# Substitutions in a nanobody against a PilZ domain-containing protein

The target was a PilZ domain-containing protein from Pseudomonadota.

Target sequence: MQPIEHNYSEKRDFIRMKLDTPVTIRCEGRESVALCRDLSASGLLLEAQSELAPGDHLRVSIPSTHETLTGLELEARVVRCERLGPGRHSLGLSIVAIH

Starting nanobody: EVKLVESGGGLVQPGGSLRLSCAASGRTDGILGTGWYRQTPGKQRDLVAGISSIGITRYGDSVKGRFTISRDNTKNTVYLQMNSLKPEDTAVYYCAALVFRPRVPELADYWGQGTQVTVSS

The two are predicted to dock like this:
């Protein structure tokens, strides 16, 4: 008998804010720019040139000049990657930590 | 630290209109966006509408064209104008906000207590 998933939150409804703002991502020492489409308390949606696999970890830096996201540094894990076209990928990310 | 209070719910006839208000108080400077969700018994909360701190809006498919979300920054209040109401819109409507608190740090949803909307003849 496997355990019941004890890491479920009582609330599954997250506010998801459309931001459409450039962000910096860092993975394995490589840095690039991506477009952050959405942000929620548990995740974010990026459009990036780089293909990443589910399970990959990255750091996301939201620029200090953005009105409401100044100083937001995240560690995130790739949950899904969908190719949108040549050099364009949709990355669904789960937030692991906030700095 | 952020408190959200909904108002404006009630009983209305089909085809009628209501305006919901969500007033935010406390440490409101980190609100990244505010939205409305609705819930009927036994079901999960569904997105109705959301508005980000920079004014980008989003609507659930069933309410597009009938509902309008707006914000008055001077009052820290978000409104949901609900027109052409149908019995299917009957639900408890919850206000929620995504809040970033940089000094903690914290990124989290905050929820109001809900307001009942009933559309019935």

All structures and binding changes here were computed predictions, and none was checked by measurement.

## 1. Positions 96 and 98

Following A to F at position 96 and L to M at position 98, the complex showed greatly impaired predicted binding. In the starting binder's CDR3, A96 sat against target I15, and L98 filled the space among target M17, L39, S40 and A41. The mutant could not be placed reliably on the target. A ring may have been too big for alanine's spot, though methionine could also have contributed. The starting design was kept.

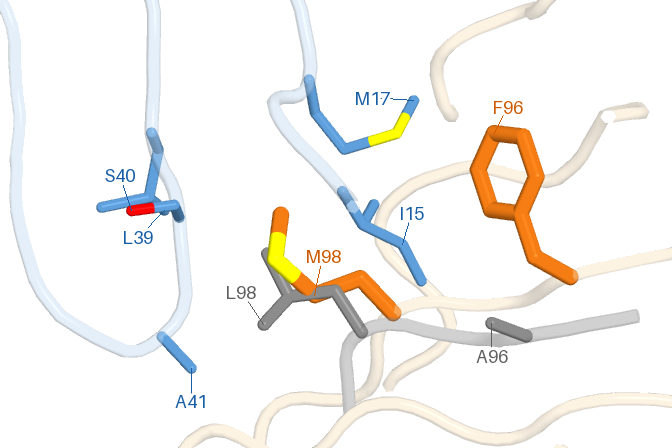
A to F at position 96 and L to M at position 98, with old side chains gray, new ones orange, and target I15, M17, L39, S40 and A41 blue. Each close-up shows one of several predicted models, with close polar atoms joined by dashes; the text follows the consensus of the predictions, so the two can differ.

## 2. Position 109

Carrying D to V at position 109, the binder formed a weaker predicted interaction than the best design so far. This CDR3 residue lay against target I15 both before and after, so the contacts did not explain the loss. Valine looks like a natural partner for isoleucine, but aspartate may have better suited the solvent exposure or the loop's shape. D109 stayed.

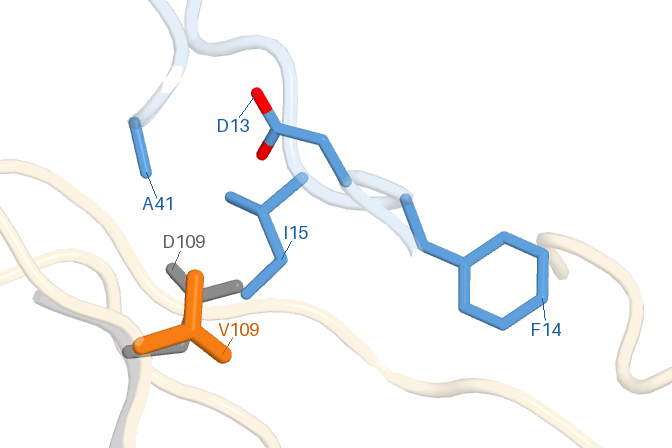
D to V at position 109, near target D13, F14, I15 and A41.

## 3. Position 108

The mutant with A to M at position 108 underperformed the best design so far in predicted binding. Alanine at this CDR3 position only grazed target A41, and methionine did no more. The longer side chain gained no new contact, although that alone did not explain the decline. It was dropped.

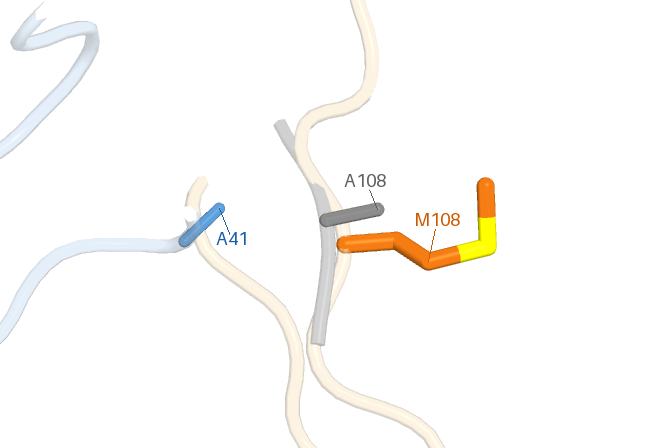
A to M at position 108, beside target A41.

## 4. Positions 106 and 109

After E to L at position 106 and D to I at position 109, modelled binding was severely impaired. Binder E106 had no consistent partner, while D109 touched target I15. With both CDR3 acids made hydrophobic, no dependable binding orientation emerged. That echoed the valine result at 109, but a cost at 106 could not be excluded. Neither substitution was kept.

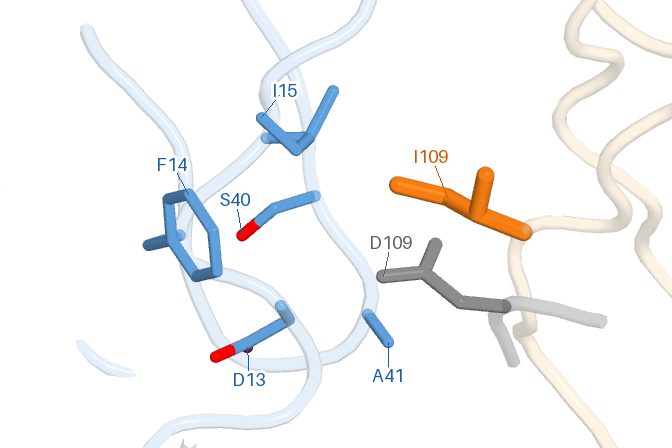
D to I at position 109, near target D13, F14, I15, S40 and A41.

## 5. Positions 100 and 109

With F to W at position 100 and D to F at position 109, the binder was predicted to interact far more weakly than the best design so far. In CDR3, F100 had rested on target L72 and D109 on target I15. The mutant had no trustworthy bound structure and was discarded. Two larger aromatics may have crowded the interface, and this was also another loss involving removal of D109.

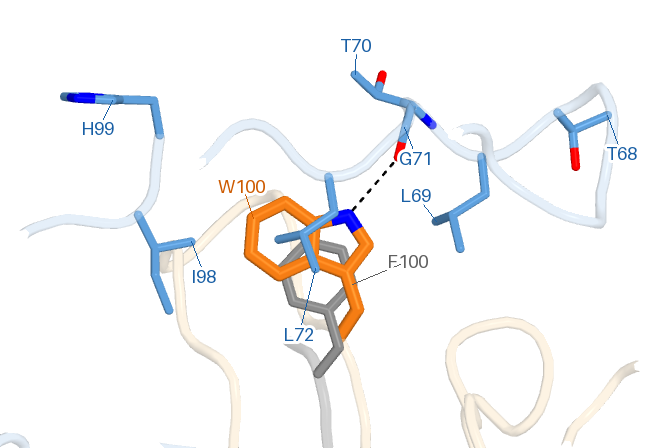
F to W at position 100, with target T68 to L72, I98 and H99.

## 6. Position 56

The predicted binding of the mutant with I to T at position 56 roughly paralleled that of the best design so far. In CDR2, isoleucine touched target K18 and L19, whereas the smaller, more polar threonine reached only K18. The L19 contact therefore seemed to be worth little here. With no clear gain, I56 stayed.

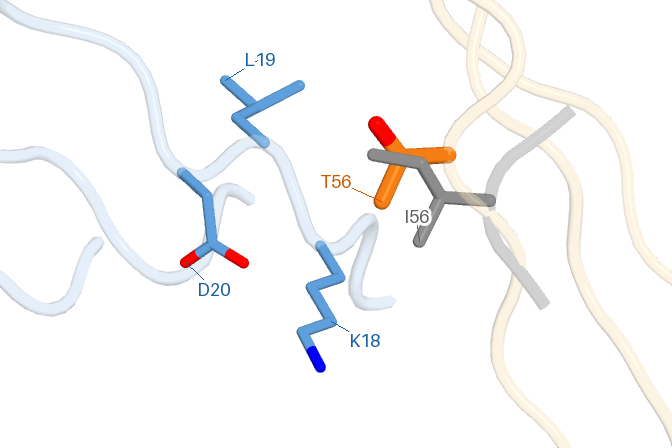
I to T at position 56, beside target K18, L19 and D20.

## 7. Positions 33 and 100

Following G to W at position 33 and F to V at position 100, the complex showed much poorer computed binding. G33 in CDR1 had only brushed target M17, and binder F100 had leaned on target L72. No convincing arrangement was found for the mutant. Tryptophan may not have fitted where glycine had, or valine may have been too short to replace the ring. Both were dropped.

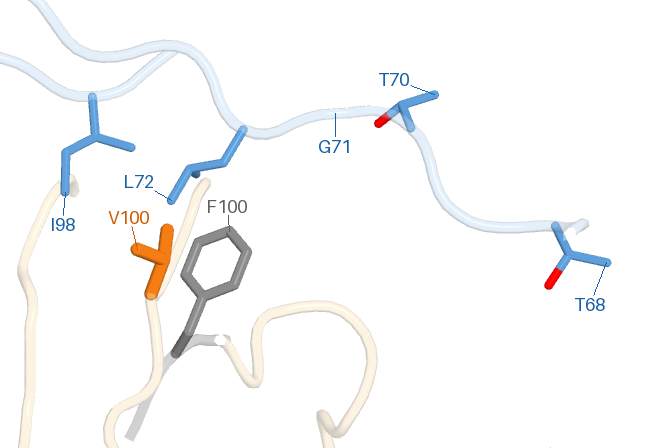
F to V at position 100, with target T68, T70, G71, L72 and I98.

## 8. Position 35

Carrying G to R at position 35, the binder formed a far weaker predicted interaction than the best design so far. G35, at the end of CDR1, had no persistent target contact, yet arginine left the binding orientation uncertain. A glycine can matter for the room it leaves, and a long, charged side chain plausibly got in the way. G35 was retained.

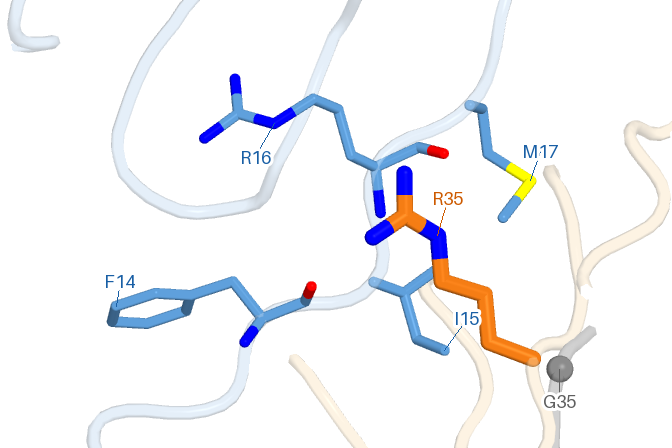
G to R at position 35, overlaid on the earlier design's pose, with target F14, I15, R16 and M17.

## 9. Positions 100 and 107

The mutant with F to V at position 100 and L to V at position 107 fell far short of the best design so far in predicted binding. Binder F100 had covered target L72, and binder L107 had nestled among target L39, A41 and I98. The mutant found no well-defined placement and was set aside. Shortening both side chains probably removed too much hydrophobic contact, though their shares could not be separated.

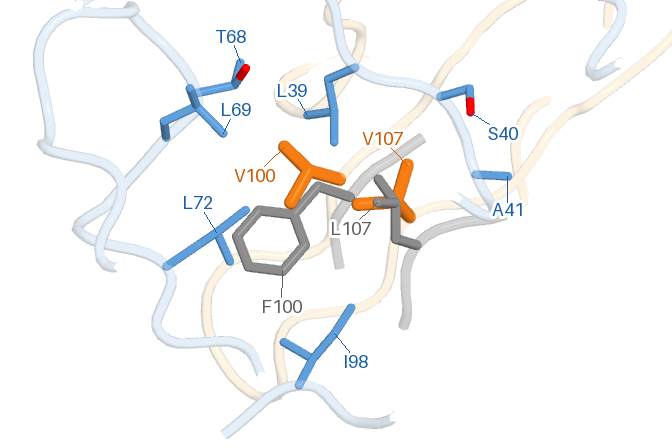
F to V at position 100 and L to V at position 107, with target L39, A41, L72 and I98.

## 10. Positions 56 and 98

After I to A at position 56 and L to Q at position 98, predicted binding dropped sharply. Binder I56 had touched target K18 and L19, and binder L98 had met target M17, L39, S40 and A41. The mutant complex could not be modelled with confidence. Since 56 had tolerated threonine, a polar amide in the largely hydrophobic site at 98 was the likelier culprit, but this was not isolated. Neither substitution went forward.

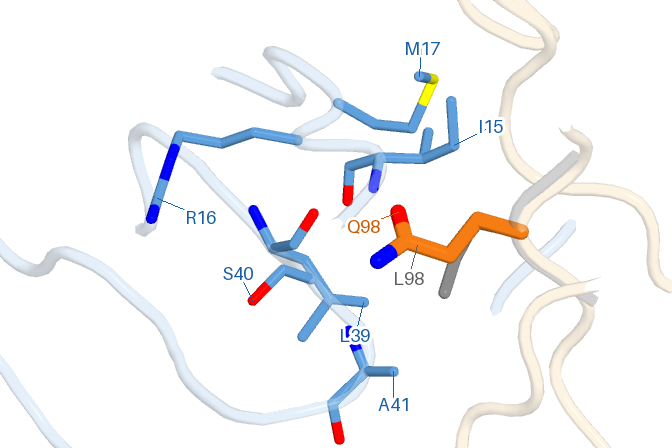
L to Q at position 98, overlaid on the earlier design's pose, with target I15, M17, L39, S40 and A41.

## 11. Position 32

With L to S at position 32, the binder's modelled interaction was much weaker than that of the best design so far. This CDR1 leucine had lain against target T68 and L69, and the serine mutant had no reliable bound position. A small hydroxyl side chain presumably could not replace leucine's hydrophobic surface. The starting design still led.

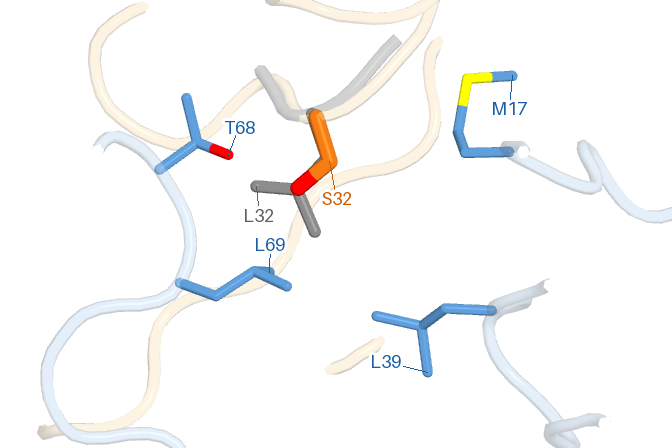
L to S at position 32, overlaid on the earlier design's pose, with target M17, L39, T68 and L69.

## 12. Positions 54 and 107

The mutant with I to V at position 54 and L to I at position 107 far outperformed the best design so far in predicted binding. In CDR2, I54 had only skimmed target L19, whereas valine settled against it. In CDR3, isoleucine kept leucine's contacts with target L39, A41 and I98 and added L72.

Both substitutions preserved hydrophobicity while adjusting shape, one by removing a methyl group and the other by moving a branch. That may have let the surfaces fit more closely, though neither could be credited alone. Both were carried forward.

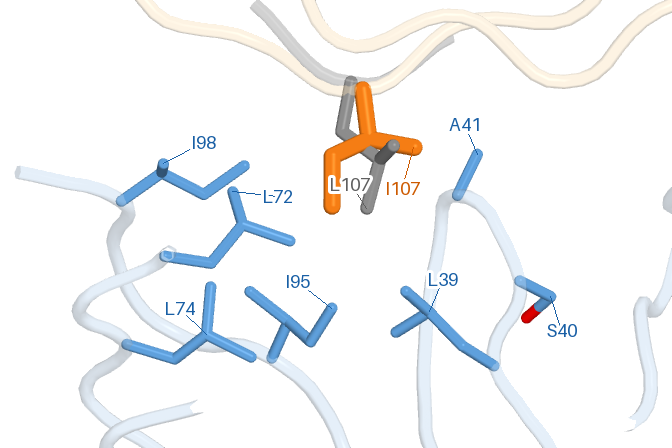
L to I at position 107, among target L39, A41, L72, I95 and I98.

## 13. Position 58

Following R to M at position 58, the complex showed improved predicted binding. In the best design so far, this CDR2 arginine touched target K18, while methionine reached both M17 and K18. Elsewhere, binder framework R45 gained a contact with target F14, and binder L98 lost its contact with target A41.

Methionine probably suited this stretch because it offered a flexible hydrophobic chain without putting positive charge beside a lysine. In the starting design, R58 had formed a salt bridge with target D38, but that pairing was already gone before this substitution. M58 was carried forward with V54 and I107.

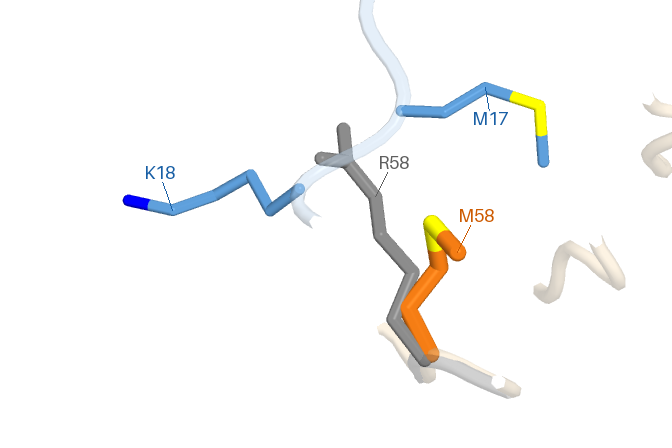
R to M at position 58, with the old binder overlaid on the new pose, beside target M17 and K18.

## 14. Positions 32 and 55

Carrying L to D at position 32 and G to A at position 55, the binder formed a far weaker predicted interaction than the best design so far. By now the modelled interface had shifted, with binder L32 against target L39 and L72, and G55 in CDR2 lightly touching target T65 and L69. The mutant gave no credible complex and was dropped. Burying a carboxylate between leucines would be costly, and alanine might also have strained the CDR2 turn.

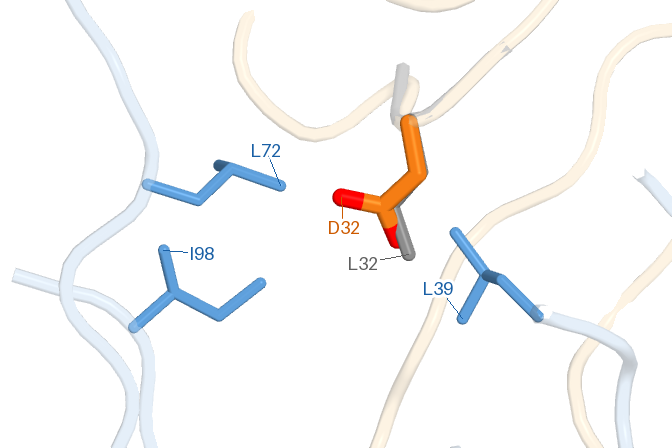
L to D at position 32, overlaid on the earlier design's pose, with target L39, L72 and I98.

## 15. Positions 32 and 98

The mutant with L to E at position 32 and L to I at position 98 greatly underperformed the best design so far in computed binding. Binder L32 had engaged target L39 and L72, and binder L98 had spanned target I15, M17, L39 and S40. The mutant's placement was unresolved. Serine, aspartate and glutamate at 32 had now all accompanied large losses, suggesting a need for hydrophobicity, although altered branching at 98 may also have hurt. Both leucines stayed.

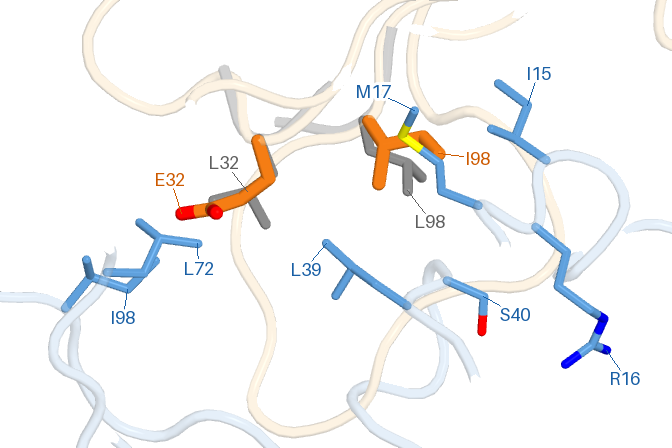
L to E at position 32 and L to I at position 98, overlaid on the earlier design's pose, with target I15, M17, L39, S40 and L72.

## 16. Position 107

After I to L at position 107, predicted binding was essentially unchanged. Binder I107 now touched target A41 and I95, and the restored leucine kept both and added G43. Binder L98 traded target M17 for A41, and binder R45 lost target F14.

Either isomer seemed to serve. This hinted that V54 drove the gain in mutant 12, but position 58 and the contacts had changed since then, so it was not a clean test. I107 remained.

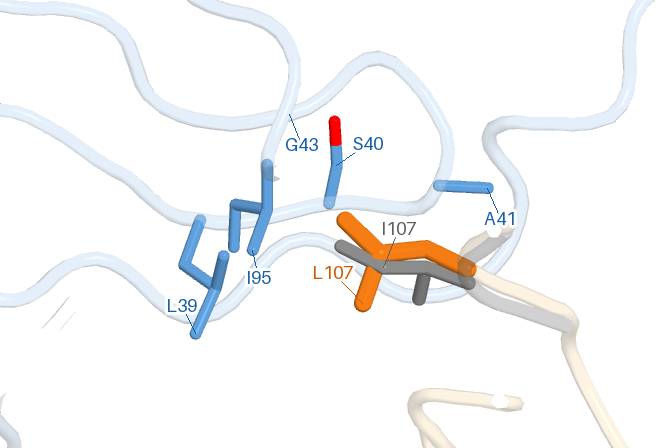
I to L at position 107, near target L39, S40, A41, G43 and I95.

## 17. Positions 53 and 54

With S to F at position 53 and V to I at position 54, the binder was predicted to interact more weakly than the best design so far. In CDR2, S53 had made only glancing contact with target L69, T70 and L72, while phenylalanine pressed against target L39, I62 and L72.

Binder V54 had by this stage tucked among target I62, S64, G71 and L72, with its backbone hydrogen-bonded to target T65. Isoleucine kept that bonding but lost G71 and L72, and binder L98 lost target M17. The added bulk may have disturbed a close fit despite the ring's new contacts. The pair was dropped.

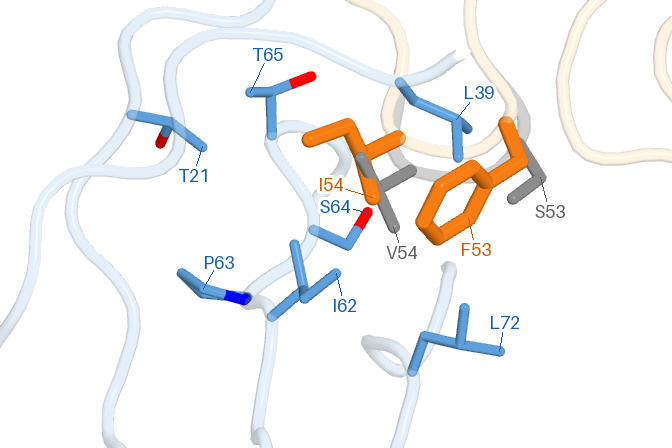
S to F at position 53 and V to I at position 54, with target L39, I62, S64, T65 and L72.

## 18. Positions 54 and 96

The mutant with V to L at position 54 and A to M at position 96 lagged far behind the best design so far in predicted binding. Leucine kept valine's neighbours, target I62, S64, G71 and L72. Its backbone hydrogen-bonded to target S64 and T65, but the backbone-to-backbone bond with T65 was lost.

Methionine at 96 still touched target I15, yet binder R45 and W111 lost target F14, and binder L98 lost target I15. Larger side chains may have propped the surfaces apart, with either or both responsible. Neither was kept.

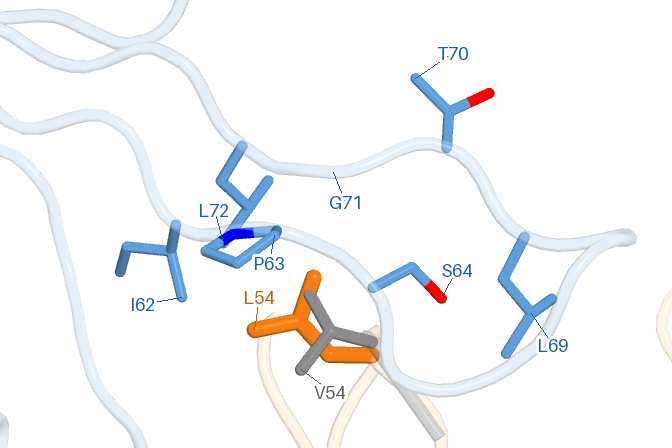
V to L at position 54, among target I62, S64, G71 and L72.

## The best design and what the target wants

The best design overall combined I to V at position 54, R to M at position 58 and L to I at position 107. It was predicted to bind far better than the starting nanobody, with a confidently modelled interface.

Final nanobody: EVKLVESGGGLVQPGGSLRLSCAASGRTDGILGTGWYRQTPGKQRDLVAGISSVGITMYGDSVKGRFTISRDNTKNTVYLQMNSLKPEDTAVYYCAALVFRPRVPEIADYWGQGTQVTVSS

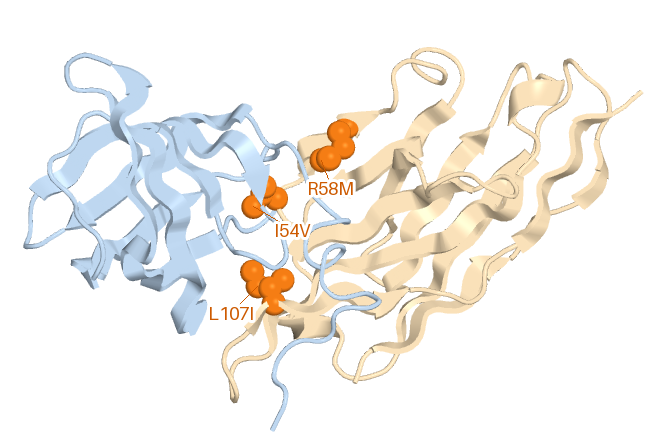
The whole final complex, with the target pale blue, the binder pale orange, and side chains that differ from the start as orange spheres.

The predictions favored closely fitted hydrophobic side chains on the binder: L32 against target L39 and L72, L98 against target I15, M17, L39 and S40, and isoleucine or leucine at 107 against target A41 and I95. Binder F100 ended up on target I95, A97 and I98. The case for keeping L98 and F100 rested on paired substitutions only.

In CDR2, they favored a compact valine at 54, with its backbone bonded to target T65, and neutral methionine over arginine at 58, beside target M17 and K18. Position 56 tolerated threonine in the starting design. Around target F14 and I15, binder framework Y37, R45 and W111 supplied contacts, and the predictions favored keeping alanine at 96 and aspartate at 109.

The changes to avoid, as modelled, were polar or charged residues at 32, arginine in place of G35, methionine at 108 and hydrophobic replacements for D109. Extra bulk at 33, 53, 54 or 96 was also disfavored, though only ever tested in pairs. Overall, the predictions rewarded matching the shape of the target's hydrophobic patches more than adding larger side chains.